Reshaping an antibody against a peptidase C51 domain

The starting design was an antibody Fv modelled against a peptidase C51 domain-containing protein from Bacteroidota, possibly just one domain of the full protein. It sat across a helix near the target's N-terminus and the neighbouring strands and loops. Every structure and every effect on binding described here was computed, not measured.

Target sequence: MCTELVIAILQKFVDINPTDKQRIRIITKQNIQNLIKNNSPIPQGVHYALIAKGVGTSIEKEDVLAGDFVQFWTETWGHCGIVKSIDVENNQMELYSSFPSTNGYGIQKFSIPSYCYFVRLK

Starting design: VH: EVQLVESGGGLVQPGGSLRLSCAASGFTFSDYIMHWVRQAPGKGLEWVASIVPFTGKTSYADSVKGRFTISADTSKNTAYLQMNSLRAEDTAVYYCAREKPFRIDLTFYFDYWGQGTLVTVSS VL: DIQMTQSPSSLSASVGDRVTITCRASQSIYNNLAWYQQKPGKAPKLLIYSASTLQSGVPSRFSGSRSGTDFTLTISSLQPEDFATYYCQQVDIYKFVFTFGQGTKVEIK

Folding the sequences together gives this model.
Amino acid sequence: MCTELVIAILQKFVDINPTDKQRIRIITKQNIQNLIKNNSPIPQGVHYALIAKGVGTSIEKEDVLAGDFVQFWTETWGHCGIVKSIDVENNQMELYSSFPSTNGYGIQKFSIPSYCYFVRLK
Amino acid sequence: EVQLVESGGGLVQPGGSLRLSCAASGFTFSDYIMHWVRQAPGKGLEWVASIVPFTGKTSYADSVKGRFTISADTSKNTAYLQMNSLRAEDTAVYYCAREKPFRIDLTFYFDYWGQGTLVTVSS
Amino acid sequence: DIQMTQSPSSLSASVGDRVTITCRASQSIYNNLAWYQQKPGKAPKLLIYSASTLQSGVPSRFSGSRSGTDFTLTISSLQPEDFATYYCQQVDIYKFVFTFGQGTKVEIK
């Protein structure tokens, strides 16, 4: 679970309460695509959690650095991770994210989707 | 250059207390996580505790929970290990070590170590 | 919990020999493994981090590699100053508990 990696890394540095975890995990009964269309913060995941907690700064993709956290959505799925690198010119990024069968993490390459929320821990 | 200097080791009786210090210089102290790692005579390395100086967040090995307290004073660039209820098995050289800054990469290792301070717990 | 098995516990080799030391993790830890050298009476020194990245100032005869959960430290041509004990170290990133292998003592024949 990509959210469990994000939570684990954050917990190294700050206390993460149950509300923060629910925001990172995007716990909702509502349709995600409708929430995005209505500009709800709920699909933003870790971005929402850190901004609401007052410990994060929203980062535009042109200003992203290694170590920034991200939540993104395509039309069919969402994902989160920690930025290793970003190449805005070629619309590519590499994220540290968790693989389903392990307690660890790996690097995967992604296109930068339209709904991509970057946040930096203060 | 980066330096970590431990002090406060010595001879102490079982059940006693001792406070170790790790004075740091040559880097921005609050950007790093500080650790204590110990080595009993003739034995391997054992991680003891960690602290994030900026937030005060701490972690401990099970072998020392409830007896040892790690702390830091960012104004003095110093980490501390308060050791209470000491036992013979706590006899070791205690090293302080620095964990590489989170923002450089997402791996976790100790890039600088002090020279250590000996703690002997004996009657 | 993640178990680390370091092998061998000791070895003897001649100057110029190729030496390999292995650490095995009980589950995936990605590249989150480091190698340290410790000489008698001295603090440990970081050699390799992120499984295979050589720390600045470390001679190029040292290298690290990963194959799945098996990690190897290699000294391509053993020198007299390489007589030391070597440790691997990992972290369980979900608990942030650090664990060292038991060590490998390298002795010169």

Antibody residues carry H: for the heavy chain or L: for the light, and unprefixed residues belong to the target. Numbering is sequential along each chain rather than by an antibody scheme.

On the helix, Phe13 lay among H:Ile33, H:Val52, H:Thr55 and H:Phe102, while Lys12 formed a salt bridge with H:Glu99. From CDR-H3, H:Phe102, H:Leu106 and H:Phe108 surrounded Ile9, and H:Arg103 reached out to Asp68. The light chain met Ala8 and the loop bearing Tyr105. Each candidate was built on the best design so far, called the parent, and compared with it.

Introducing H:V52Y into the binder raised its predicted affinity for the target. Both valine and tyrosine touched Phe13 from CDR-H2, but an aromatic ring offers a broader face, which probably suited that neighbour. Elsewhere, H:Lys57 gained contact with Val14 and H:Arg103 gained a hydrogen bond to the Gly67 backbone. This candidate became the parent.

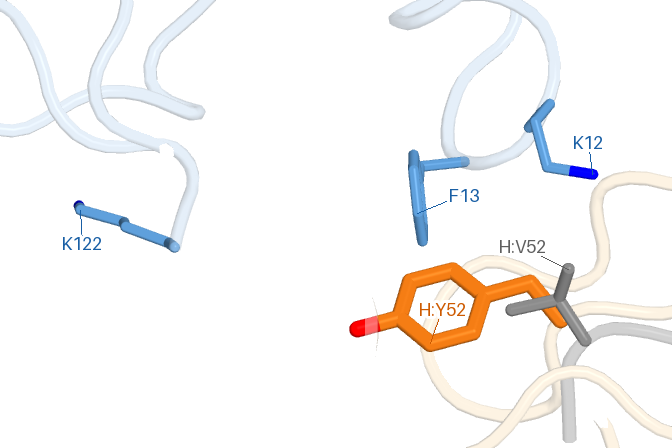
H:V52Y beside Lys12, Phe13 and Lys122, with the old side chain in gray, the new one in orange and target residues in blue. Each close-up shows one of several predicted models, with close polar atoms joined by dashes; the text goes by what most predictions agree on, which may be fewer bonds.

Introduced together, H:R103K + H:D105N + L:N32Y were a setback for predicted binding. The arginine had paired with Asp68 and hydrogen-bonded to the backbones of Ala66, Gly67 and Leu121, whereas lysine only grazed Ala66. H:Asn105 gained a hydrogen bond to Tyr96, and L:Tyr32 traded one with Tyr105 for simple packing. Lysine keeps the charge but lacks arginine's flat array of hydrogen-bond donors, a plausible cost, though the replacements were not separated. The parent stayed.

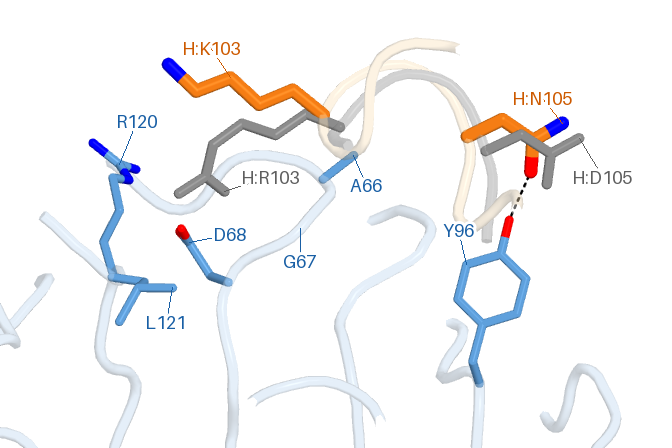
H:R103K and H:D105N with Ala66, Gly67, Asp68, Tyr96, Arg120 and Leu121.

The computed consequence of H:F108Y was greatly weakened binding. Phenylalanine had rested against Ile9 and Lys12, but tyrosine kept only Lys12, and nearby CDR-H3 residues lost contacts with Ala66 and Gly67. The sole chemical difference was a hydroxyl, which suggests that this spot had no room or no partner for one. The replacement was dropped.

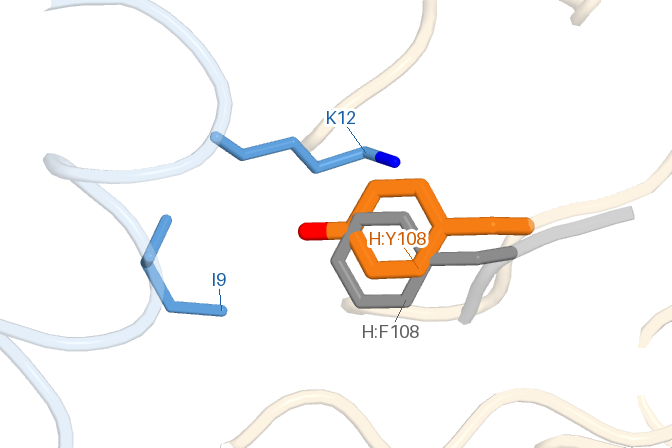
H:F108Y next to Ile9 and Lys12.

For the H:R103M + L:I93Q + L:F96P variant, the interface was predicted to bind far worse. No reliable placement emerged, so only the old contacts offer clues. Methionine could not reproduce the arginine's salt bridge, glutamine put a polar group where isoleucine had met Tyr105, and proline removed a ring from beside Lys12. Any of these could have mattered, and none was kept.

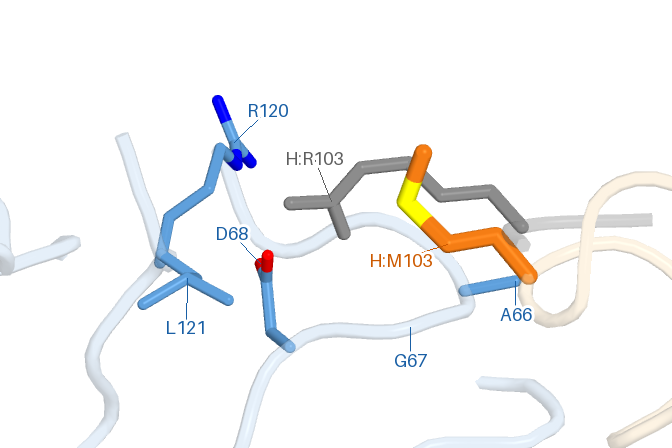
H:R103M with Ala66, Gly67, Asp68, Arg120 and Leu121.

Introducing H:Y52A + H:R103A + H:L106F sharply lowered the predicted affinity, and the binder's position became uncertain. The alanines removed the ring beside Phe13 and the side chain that paired with Asp68, while phenylalanine enlarged a residue lying against Ile9, Tyr96 and Tyr105. The result could not apportion the loss among them, and the parent was unchanged.

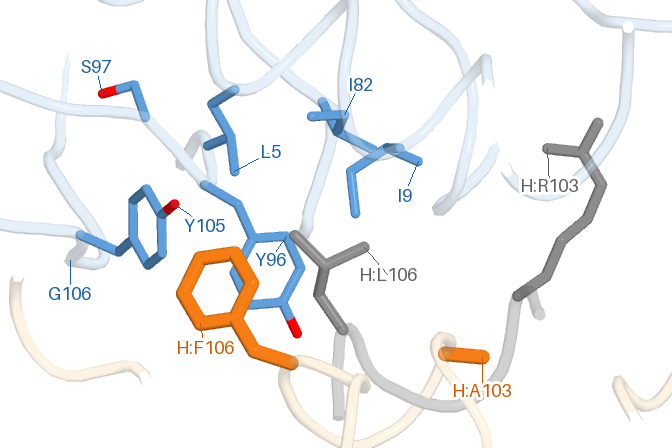
H:L106F and H:R103A with Leu5, Ile9, Ile82, Tyr96, Ser97, Tyr105 and Gly106.

In the same parent, H:K100R + H:F102Y + H:L106F were an improvement for predicted binding. H:Phe106 kept leucine's packing partners and added Leu5 and Ile82, although the backbone hydrogen bond to Tyr105 disappeared. H:Tyr102 stayed against Ile9 and Phe13, lost Phe69, and hydrogen-bonded to the Gly67 backbone. Neither lysine nor arginine at H:100 made lasting contact with the target. Fuller hydrophobic packing and the new hydrogen bond are both plausible contributors, and H:Phe106 was evidently tolerable despite the previous result. All three replacements were carried forward.

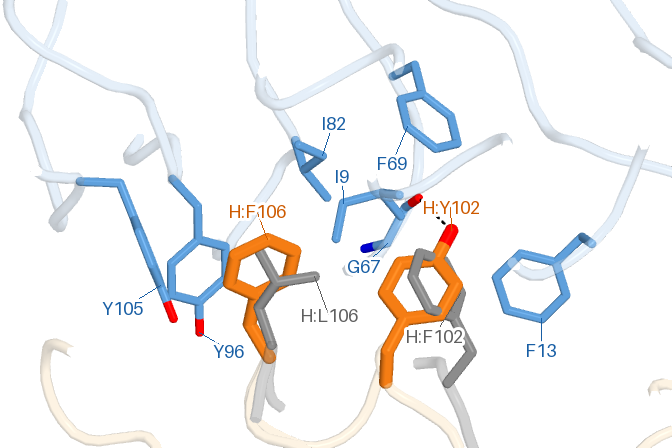
H:L106F and H:F102Y among Ile9, Phe13, Gly67, Phe69, Ile82, Tyr96 and Tyr105.

The predicted consequence of H:Y52S + H:R103S + H:D105Y was much weaker binding, with no dependable model of the complex. The short serines could hardly cover Phe13 or replace the salt bridge to Asp68, and tyrosine added bulk where the backbone of H:Asp105 had bonded to Tyr96. The candidate was set aside.

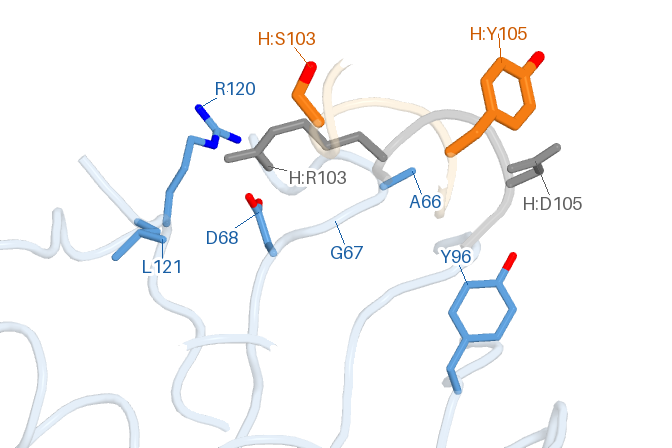
H:R103S and H:D105Y, laid onto the parent's pose, with Ala66, Gly67, Asp68, Tyr96, Arg120 and Leu121.

The H:D31Y + H:K57R + H:Y102E variant was expected to bind far worse, and its orientation was unresolved. H:Asp31 had no regular partner on the target, and arginine preserved the charge of H:Lys57, which had lain along Phe13, Val14 and Asp15. Glutamate at H:102 is the likeliest suspect, since it replaced a ring beside Ile9 and Phe13 with a negative charge, but it was not tested alone. None was retained.

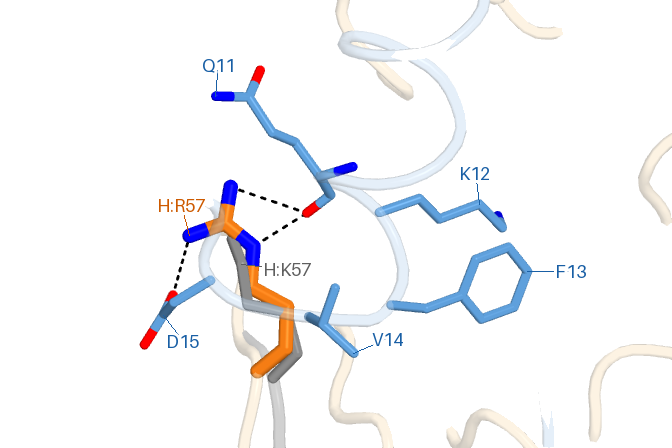
H:K57R alongside Gln11, Lys12, Phe13, Val14 and Asp15.

Introducing H:Y102I + H:F106W + L:Y94F greatly lowered the modelled affinity. H:Ile102 touched only Phe13, giving up Ile9 and Gly67. H:Trp106 lost Tyr105, while L:Phe94 picked it up and stayed against Leu5 and Ala8. Isoleucine may have been too short, or tryptophan too bulky, so hydrophobicity without the matching shape seemed insufficient. The parent stood.

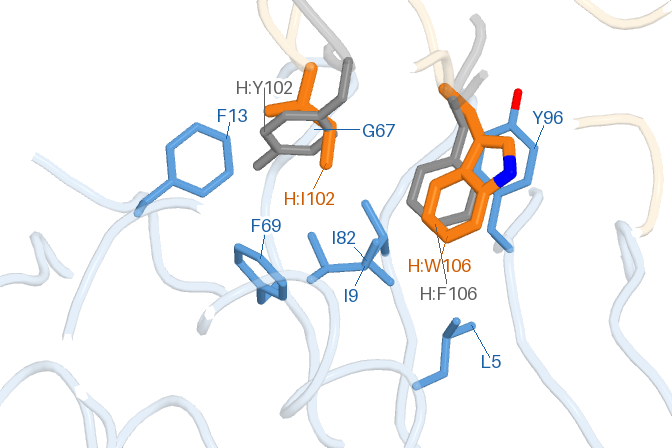
H:F106W and H:Y102I with Leu5, Ile9, Phe13, Gly67, Phe69, Ile82 and Tyr96.

Introduced alone, H:K57V was a roughly neutral change for predicted binding. Valine gave up lysine's hydrogen bond to the Gln11 backbone and its contact with Asp15, but kept Phe13 and Val14 and added Lys12. Nonpolar contact apparently served about as well here as a charged tip. With no clear gain, the lysine stayed.

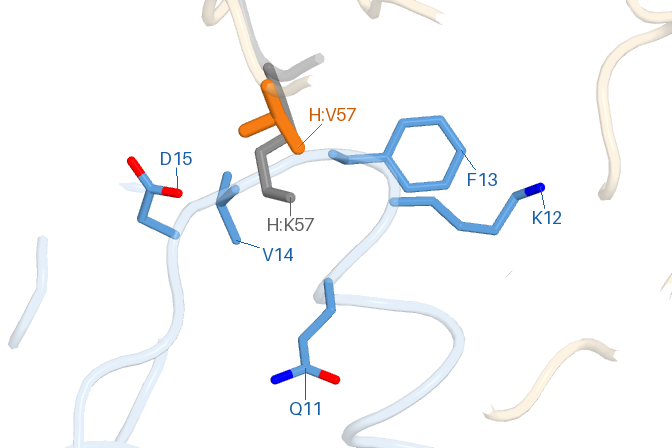
H:K57V alongside Gln11, Lys12, Phe13, Val14 and Asp15.

The computed consequence of H:Y52L + H:R103F + H:F106Y was severely weakened binding, and the antibody could not be placed with confidence. Leucine removed the aromatic partner of Phe13, phenylalanine could not pair with Asp68, and tyrosine brought a hydroxyl toward the nonpolar Leu5, Ile9 and Ile82. Each is a possible cost, and the set was discarded.

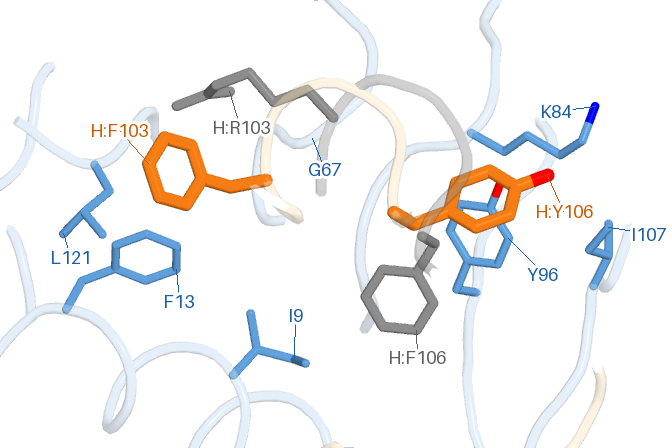
H:F106Y and H:R103F, laid onto the parent's pose, with Ile9, Phe13, Gly67, Lys84, Tyr96, Ile107 and Leu121.

For H:I33D + H:F106V + H:F108Q, the interface was predicted to bind far worse, with no trustworthy geometry. All three original side chains had lain against the helix, covering Ile9, Lys12 and Phe13 between them. Making them charged, smaller and polar, respectively, probably eroded that hydrophobic cover. The parent remained.

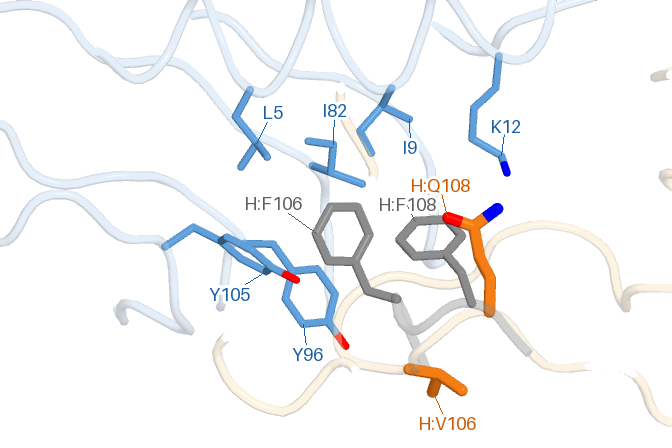
H:F106V and H:F108Q, laid onto the parent's pose, with Leu5, Ile9, Lys12, Ile82, Tyr96 and Tyr105.

Introducing H:Y52P + H:F106Y + L:I93L cut the predicted affinity steeply and left the binding mode unclear. Proline removed the aromatic ring beside Phe13 and may have strained CDR-H2, while leucine was a mild change next to Tyr105. Tyrosine at H:106 again accompanied a loss, but both times H:Tyr52 had also been replaced, so its own effect stayed unknown. Nothing was carried forward.

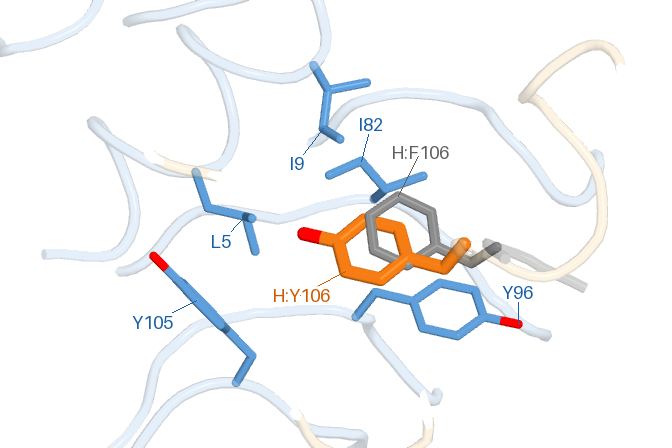
H:F106Y among Leu5, Ile9, Ile82, Tyr96 and Tyr105.

Introduced into the parent, H:T107N + L:I29G + L:V91D were an improvement for computed binding. Positions H:107 and L:91 made no persistent target contact before or after. L:Ile29 had brushed Tyr105, and glycine lightly approached Asn103 and Gly104 as well. Its neighbour L:Ser28 gained a hydrogen bond to Asn103, while L:Tyr30 lost Gly106 and Ile107. Glycine may have let CDR-L1 settle differently, but the contacts do not clearly explain the gain. All three were kept.

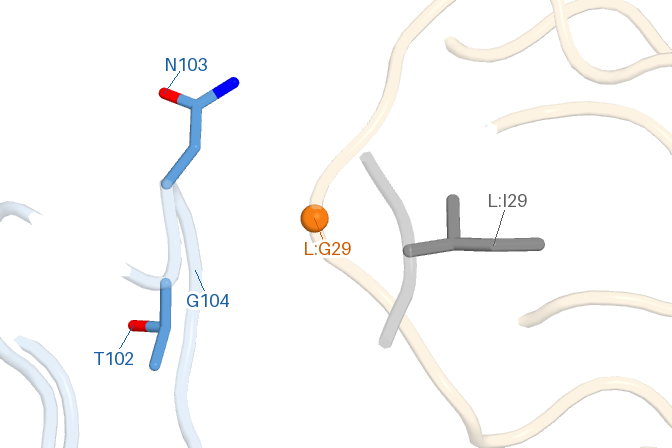
L:I29G near Thr102, Asn103 and Gly104, with the old binder laid onto the new pose.

That candidate was the best overall, with a confidently modelled interface and far better predicted binding than the start. It carried H:V52Y + H:K100R + H:F102Y + H:L106F + H:T107N + L:I29G + L:V91D.

Final design: VH: EVQLVESGGGLVQPGGSLRLSCAASGFTFSDYIMHWVRQAPGKGLEWVASIYPFTGKTSYADSVKGRFTISADTSKNTAYLQMNSLRAEDTAVYYCARERPYRIDFNFYFDYWGQGTLVTVSS VL: DIQMTQSPSSLSASVGDRVTITCRASQSGYNNLAWYQQKPGKAPKLLIYSASTLQSGVPSRFSGSRSGTDFTLTISSLQPEDFATYYCQQDDIYKFVFTFGQGTKVEIK

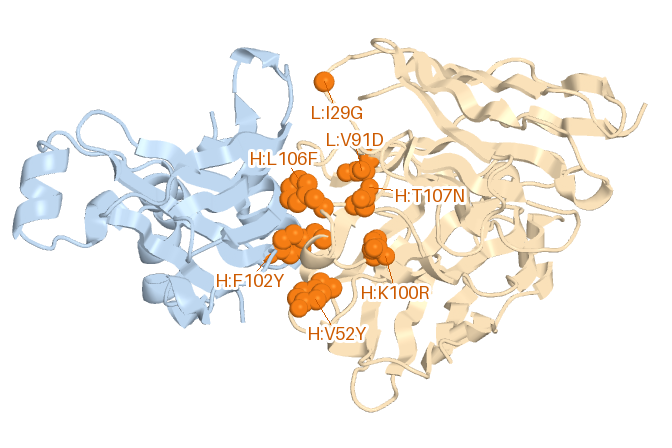
The whole final complex, with the target in pale blue, the binder in pale orange and side chains that differ from the start as orange spheres.

For this target, the predictions favor a close-fitting, largely aromatic cover over Ile9, Lys12 and Phe13. The clearest preferences, each tested alone, are tyrosine over valine at H:52 and phenylalanine over tyrosine at H:108. Grouped replacements support tyrosine at H:102, where it can bond to the Gly67 backbone, and phenylalanine at H:106, against Ile9, Ile82, Tyr96 and Tyr105. Around these, the final model retains nonpolar H:Ile33, the salt bridge from H:Glu99 to Lys12, and light-chain packing from L:Tyr30 and L:Ile93 against Tyr105 and from L:Tyr94 and L:Phe96 against the helix. H:57 accepts lysine or valine.

The predictions argue against shrinking the central rings or putting charges among them, and against adding a hydroxyl with no evident partner. They also favor leaving H:Arg103 alone, since every candidate that replaced it fared worse, although it was never changed by itself and was not among the final model's main contacts.